Nanobody variants against dynein light chain

The target is dynein light chain: MAASRKAIHYYPLIRHADLCEETKHECVEIIVASCEKFPSNHEAAAKQIKETLDKRCGPSWHCVVGETFALEISYETKNIIYMFLNSNLGVCAWKCS

The starting nanobody, numbered sequentially along its chain like the target: EVQLVESGGGLVKPGGSLRLSCAASGFTFEDYSMAWFRQAPGKEREFVSKINILDTTYYADSVKGRFTISRDNAKNSLYLQMNSLRAEDTAVYYCARINYEDYPYEYIWGQGTLVTVSS

Co-folded model of the target and the binder:
């Protein structure tokens, strides 16, 4: 159990979400799936997240993926999520027209 | 009214194959990561395989190379192809829906389908 739980699975921890529940669900699934698809390429993961969010939730989404970053942005109210995967990979996605 | 109904279990000899199916209803199947778990008699339920919404797959070490998870979003169905079955694969197999928003993760479980691998 413990070994398989820590092996290759991302587990998300949402730090901040200003989203309706349906969009929050989609964001979390898209972020996790994209990081799982590109575990060693954060640029590709960010691109996948942004493109998938634009398609499913309408444009224009932006995304940063990394283990260390500082971020100050303006965003549309009710359109931001900030979460960690495996306690160390940070992902922030937001919508701004 | 979320329901997961497994089928395809049965008795099979070592080295044989089975394909398990899980019919899903009551939710938008394509929006959820899905998993298979199993529980042998007297043991805790253990992870077998997971597939996410981009079709990336994961397997427990004990089944890698022998089992293949897949999904068909048009049929709201999850599958587990089990090859080269061994006696230690004997268990009740459960389909599960993963909800990442809950901490710890909340799973929705099917009722299970029994797989018996025996001579």

Every structure and binding outcome here is a computational prediction, not a measurement.

1. We begin in the nanobody's CDR2 with N52→Y, which is expected to be a much weaker binder than the start. N52 rests against target A33 and hydrogen-bonds to target E36. With tyrosine, the nanobody cannot be placed reliably, perhaps because the ring needs too much room. The start remains the running best.

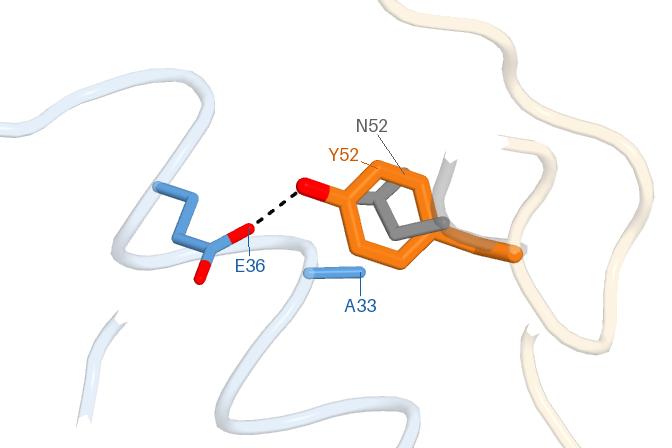
N52→Y is shown with the old side chain in gray, the new one in orange, and target A33 and E36 in blue. In every panel, a dashed line is a polar contact in that particular model; some don't hold up in repeat predictions, and the text doesn't count them.

2. At the same position, N52→R is also expected to be a much weaker binder, and we set it aside. Arginine could in principle pair with target E36, but no dependable arrangement emerges. Size is again a plausible cause.

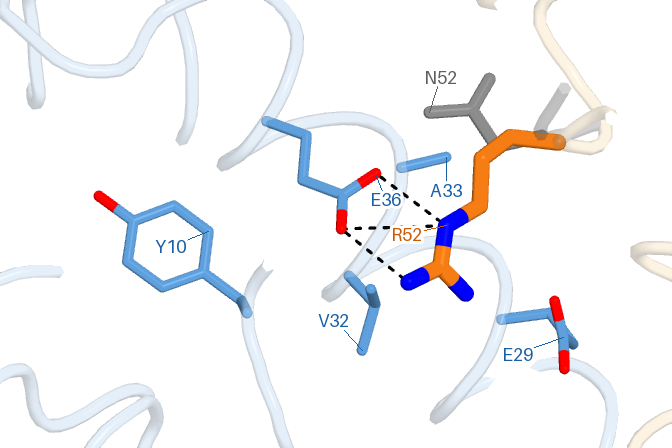
N52→R is shown with target Y10, E29, V32, A33 and E36.

3. In CDR1, D31→T is expected to give a stronger binder. Aspartate forms a salt bridge with target R56 but sits near the negative target E26. Threonine keeps the backbone hydrogen bond to target H25 and adds another to that residue. Relief of repulsion and the added bond probably outweigh the lost bridge. This variant becomes the running best.

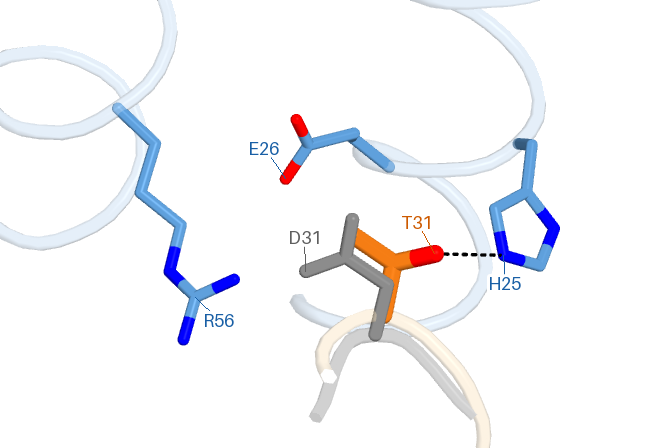
D31→T is shown with target H25, E26 and R56.

4. Next we pair I53→N with Y58→N in CDR2, and the expected result is a weaker binder. I53 lies against target E29 and I30, while Y58 contacts target H9 and E36 and hydrogen-bonds to the latter's backbone. Both asparagines only graze the target. Lost packing is a likely cause, though we cannot apportion it, and neither substitution is kept.

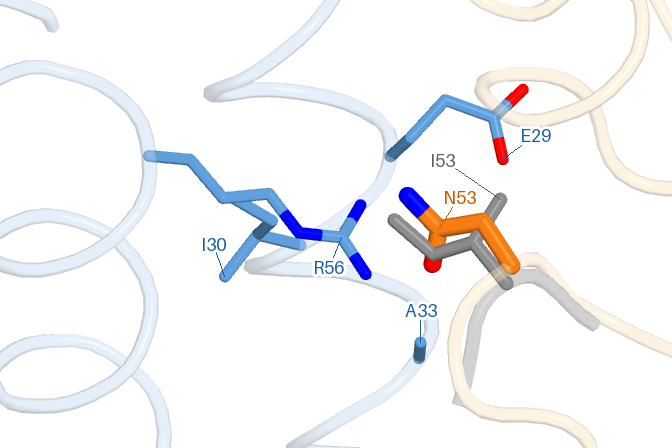
I53→N is shown with target E29, I30, A33 and R56.

5. With S33→G in CDR1 and L54→I in CDR2, we expect a binder of about the same strength. Glycine gives up serine's hydrogen bonds to target E29, while isoleucine keeps leucine's contacts with target A33 and Q48 and adds target T52. The nanobody also shifts, so gains and losses may cancel. The running best stands.

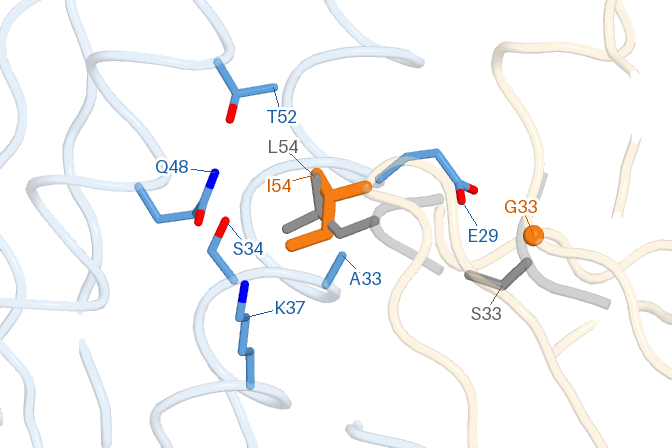
S33→G and L54→I are shown with target residues including E29, A33, Q48 and T52.

6. The variant combining S33→T in CDR1 with Y100→E in CDR3 is expected to be a stronger binder. Threonine preserves the hydrogen bonds to target E29. Glutamate loses tyrosine's packing against target I8, P12 and V28, and gains a backbone hydrogen bond to target E29 despite their like charges. The nanobody moves, bringing its T31 against target E26 and its I53 against target R56. These mixed changes do not clearly explain the outcome. Both substitutions carry forward.

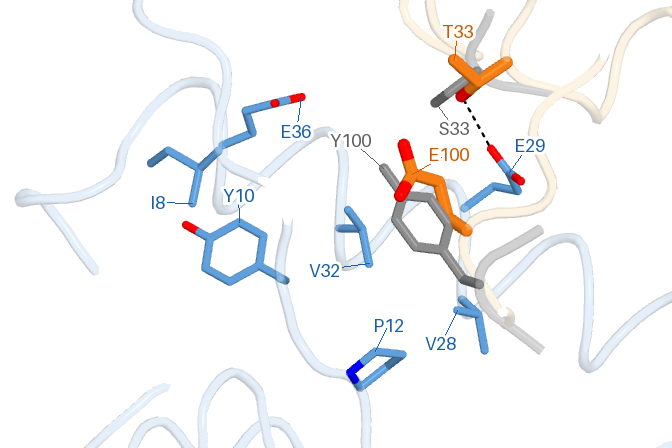
S33→T and Y100→E are shown with target residues including P12, V28, E29 and V32.

7. Within CDR3, E101→I and P104→G together are expected to make a stronger binder. Position 101 gives up its hydrogen bond to target H25 and its packing there and on target V28; isoleucine merely brushes target P12 and I14. Proline 104 has no steady contact, whereas glycine bonds backbone to backbone with target P12. Glycine's flexibility and amide hydrogen may permit this pairing, although neither substitution is tested alone. Both join the running best.

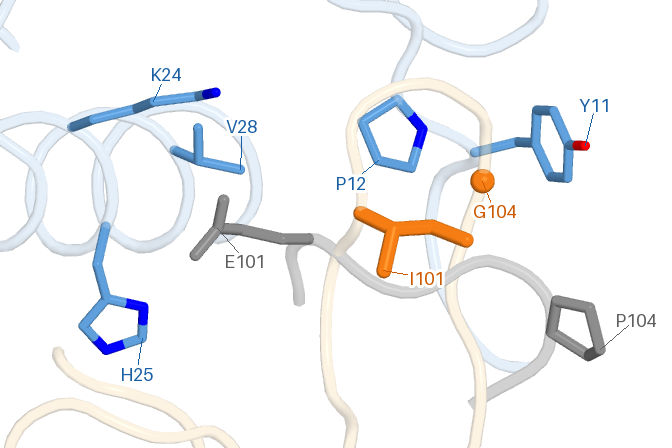
E101→I and P104→G are shown with target Y11, P12, K24, H25 and V28.

8. Now take L54→F in CDR2 with G104→P in CDR3: this is expected to be a much weaker binder. Phenylalanine meets the same target residues as leucine, A33, Q48 and T52. Proline loses the backbone bond to target P12, and the nanobody shifts. That fits a role for backbone pairing, but the larger ring may also contribute. We keep neither.

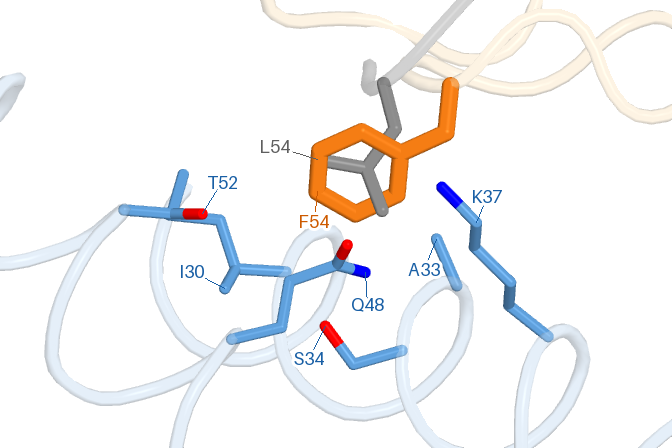
L54→F is shown with target residues including A33, Q48 and T52.

9. We return to N52→R, now on the current running best, and again expect a much weaker binder. Here arginine keeps the contact with target A33 and forms a salt bridge with target E36. However, nanobody T33 loses its contact with target H9 and its backbone bond to target E29, and framework F37 leaves target I8. Accommodating the long side chain seems to cost more than the bridge returns, so N52 stays.

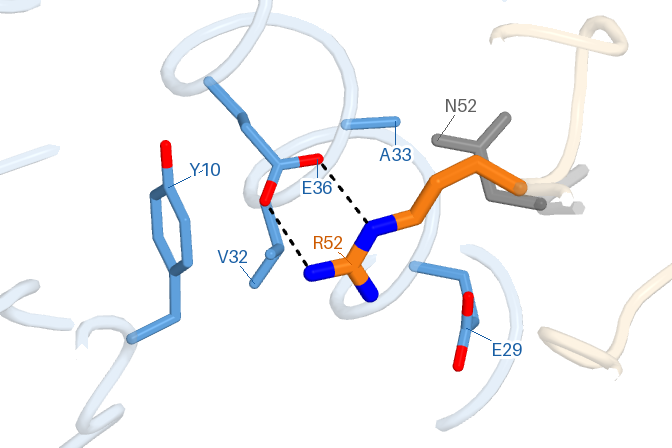
N52→R is shown among target Y10, E29, V32, A33 and E36.

10. Y103→K, in CDR3, is expected to be a comparable binder. Lysine lies against target Y11 and L13 just as tyrosine does, suggesting that its hydrocarbon stem can stand in for the ring. The running best keeps tyrosine.

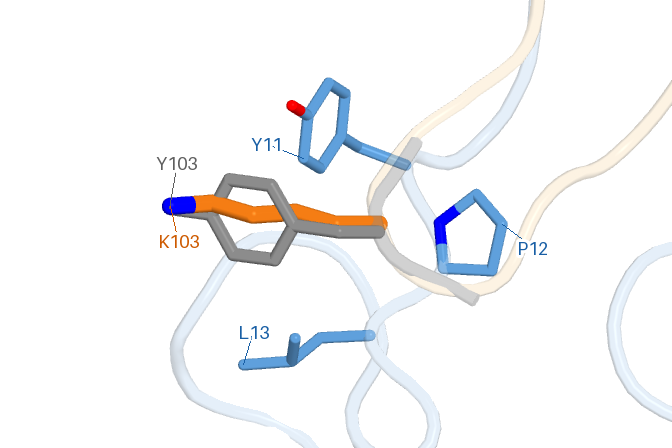
Y103→K is shown with target Y11, P12 and L13.

11. Combining T33→H in CDR1 with K50→Y in CDR2 is expected to give a much weaker binder. K50 forms a salt bridge with target E36 and hydrogen-bonds to target H9 and the backbone of target I8. Tyrosine offers packing and a hydrogen bond to target E36, but no charge. Histidine still bonds to target E29, yet loses threonine's backbone bond there and its contact with target H9. Either substitution could be responsible, and both are dropped.

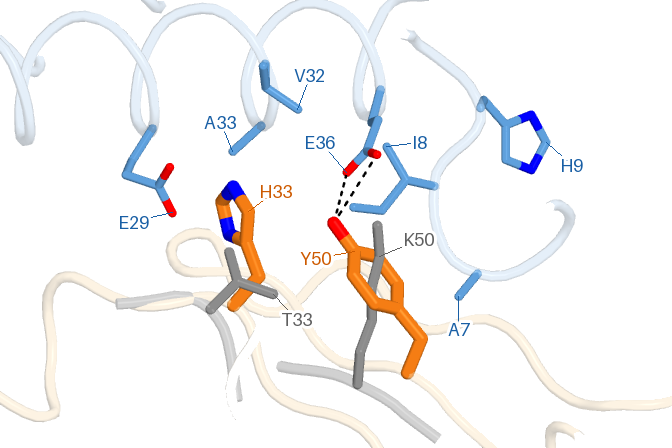
T33→H and K50→Y are shown with target residues including I8, H9, E29 and E36.

12. When T33→H is paired with K50→H instead, a much weaker binder is again expected. This time H33 retains the hydrogen bonding to target E29. H50 contacts target A7 and I8 but lacks the salt bridge to target E36. Losing lysine's reach and charge may hurt both variants, although both also carry H33. The running best is unchanged.

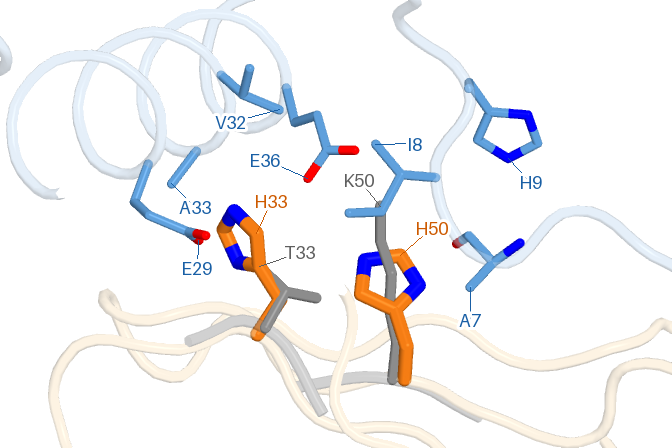
T33→H and K50→H are shown with target residues including A7, I8, E29 and E36.

13. The variant with T31→D in CDR1 and Y105→D in CDR3 is expected to be a much weaker binder. D31 regains its salt bridge with target R56, but sits near the negative target E26 and loses the bonds to target H25. D105 trades tyrosine's packing against target H9 and Y11 for a salt bridge with target R5, and the nanobody shifts. The bridges apparently cannot cover the losses, and we retain neither substitution.

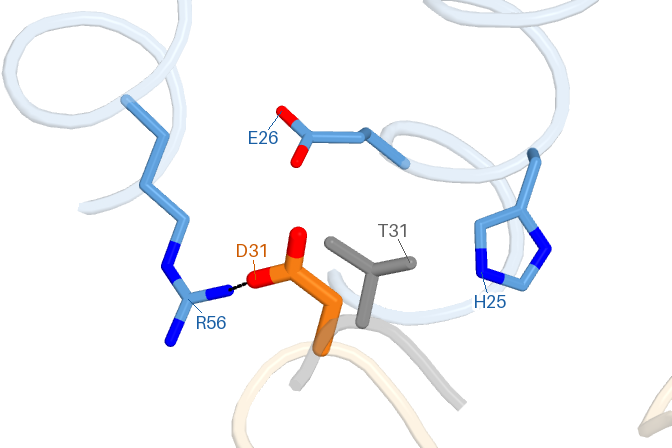
T31→D is shown with target H25, E26 and R56.

14. Back in CDR2, N52→D is expected to be about as strong a binder as the running best, which stays in place. Aspartate keeps the contact with target A33. Its charge lies near target E36, perhaps offset by new bonds from nanobody Y58 to the backbone of target E36 and K37. Beside tyrosine and arginine, this suggests that size matters more than charge here.

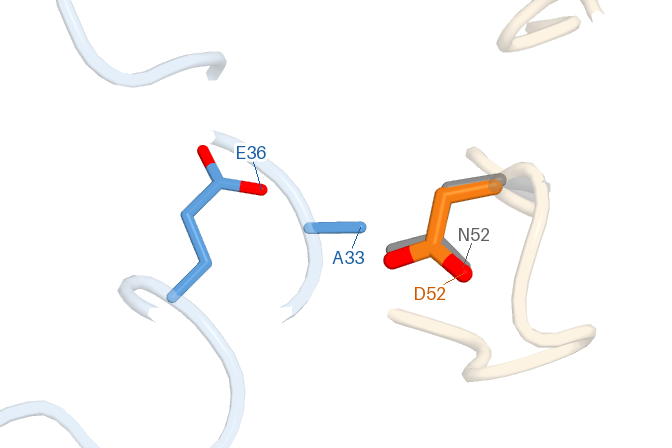
N52→D is shown with target A33 and E36.

15. From Y32→G in CDR1 together with G104→N in CDR3, we expect a weaker binder. Removing the ring at position 32 removes its packing against target H25, and asparagine at 104 does not keep glycine's backbone bond to target P12. Either loss could matter, and neither substitution carries forward.

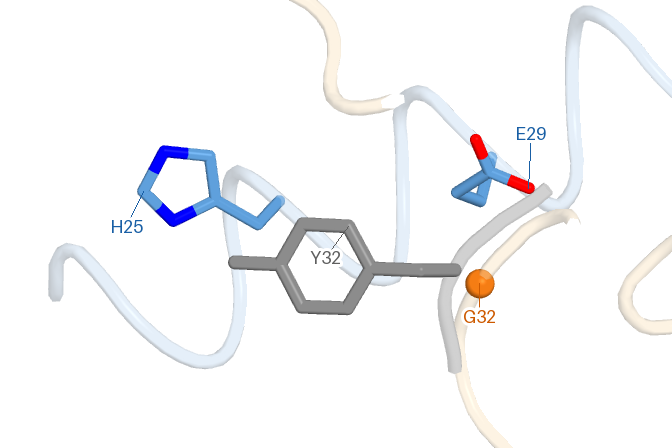
Y32→G is shown with target H25 and E29.

16. I53→K in CDR2 with Y105→M in CDR3 is expected to be a much weaker binder and is not kept. In the running best, I53 rests against target E29, I30 and R56, and Y105 against target H9 and Y11. The variant has no reliable placement, so disrupted packing is only a guess at the cause.

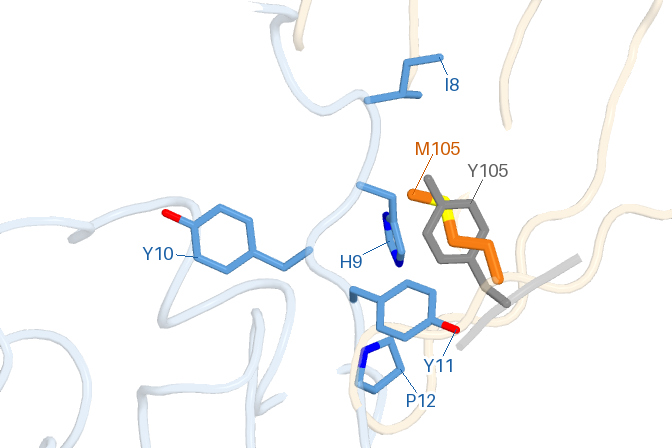
Y105→M is shown with the variant laid onto the earlier design's pose, beside target I8, H9, Y10, Y11 and P12.

The best design overall is variant 7, which carries D31→T, S33→T, Y100→E, E101→I and P104→G. It is expected to be a much stronger binder than the start, and its interface is predicted with confidence.

Its sequence is: EVQLVESGGGLVKPGGSLRLSCAASGFTFETYTMAWFRQAPGKEREFVSKINILDTTYYADSVKGRFTISRDNAKNSLYLQMNSLRAEDTAVYYCARINEIDYGYEYIWGQGTLVTVSS

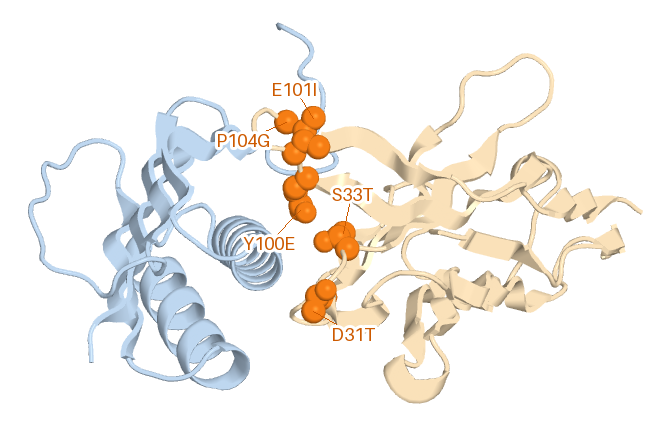
The whole final complex is shown with the target in pale blue, the nanobody in pale orange, and side chains that differ from the start as orange spheres.

So what does this target want from a binder? Along its helical surface, the predictions favor small polar side chains: threonine at nanobody positions 31 and 33, bonding to target H25 and E29, and asparagine or aspartate at 52. They also favor keeping lysine at 50 opposite target E36, tyrosine at 32 against target H25, and aliphatic side chains at 53 and 54.

Along the target's strand and adjoining loop, the favored design pairs the backbones of nanobody G104 and D102 with target P12 and I14. Nanobody Y105 covers target H9 and Y11, framework F37 and F47 meet target I8, and position 103 accepts tyrosine or lysine.

The predictions argue most directly against bulk at nanobody position 52 and aspartate at 31. With less certainty, because these substitutions come in pairs, they disfavor histidine at 33 and replacing the nanobody's K50, I53, G104 or Y105. A new salt bridge is not enough to improve predicted binding when the surrounding packing and backbone bonds are lost.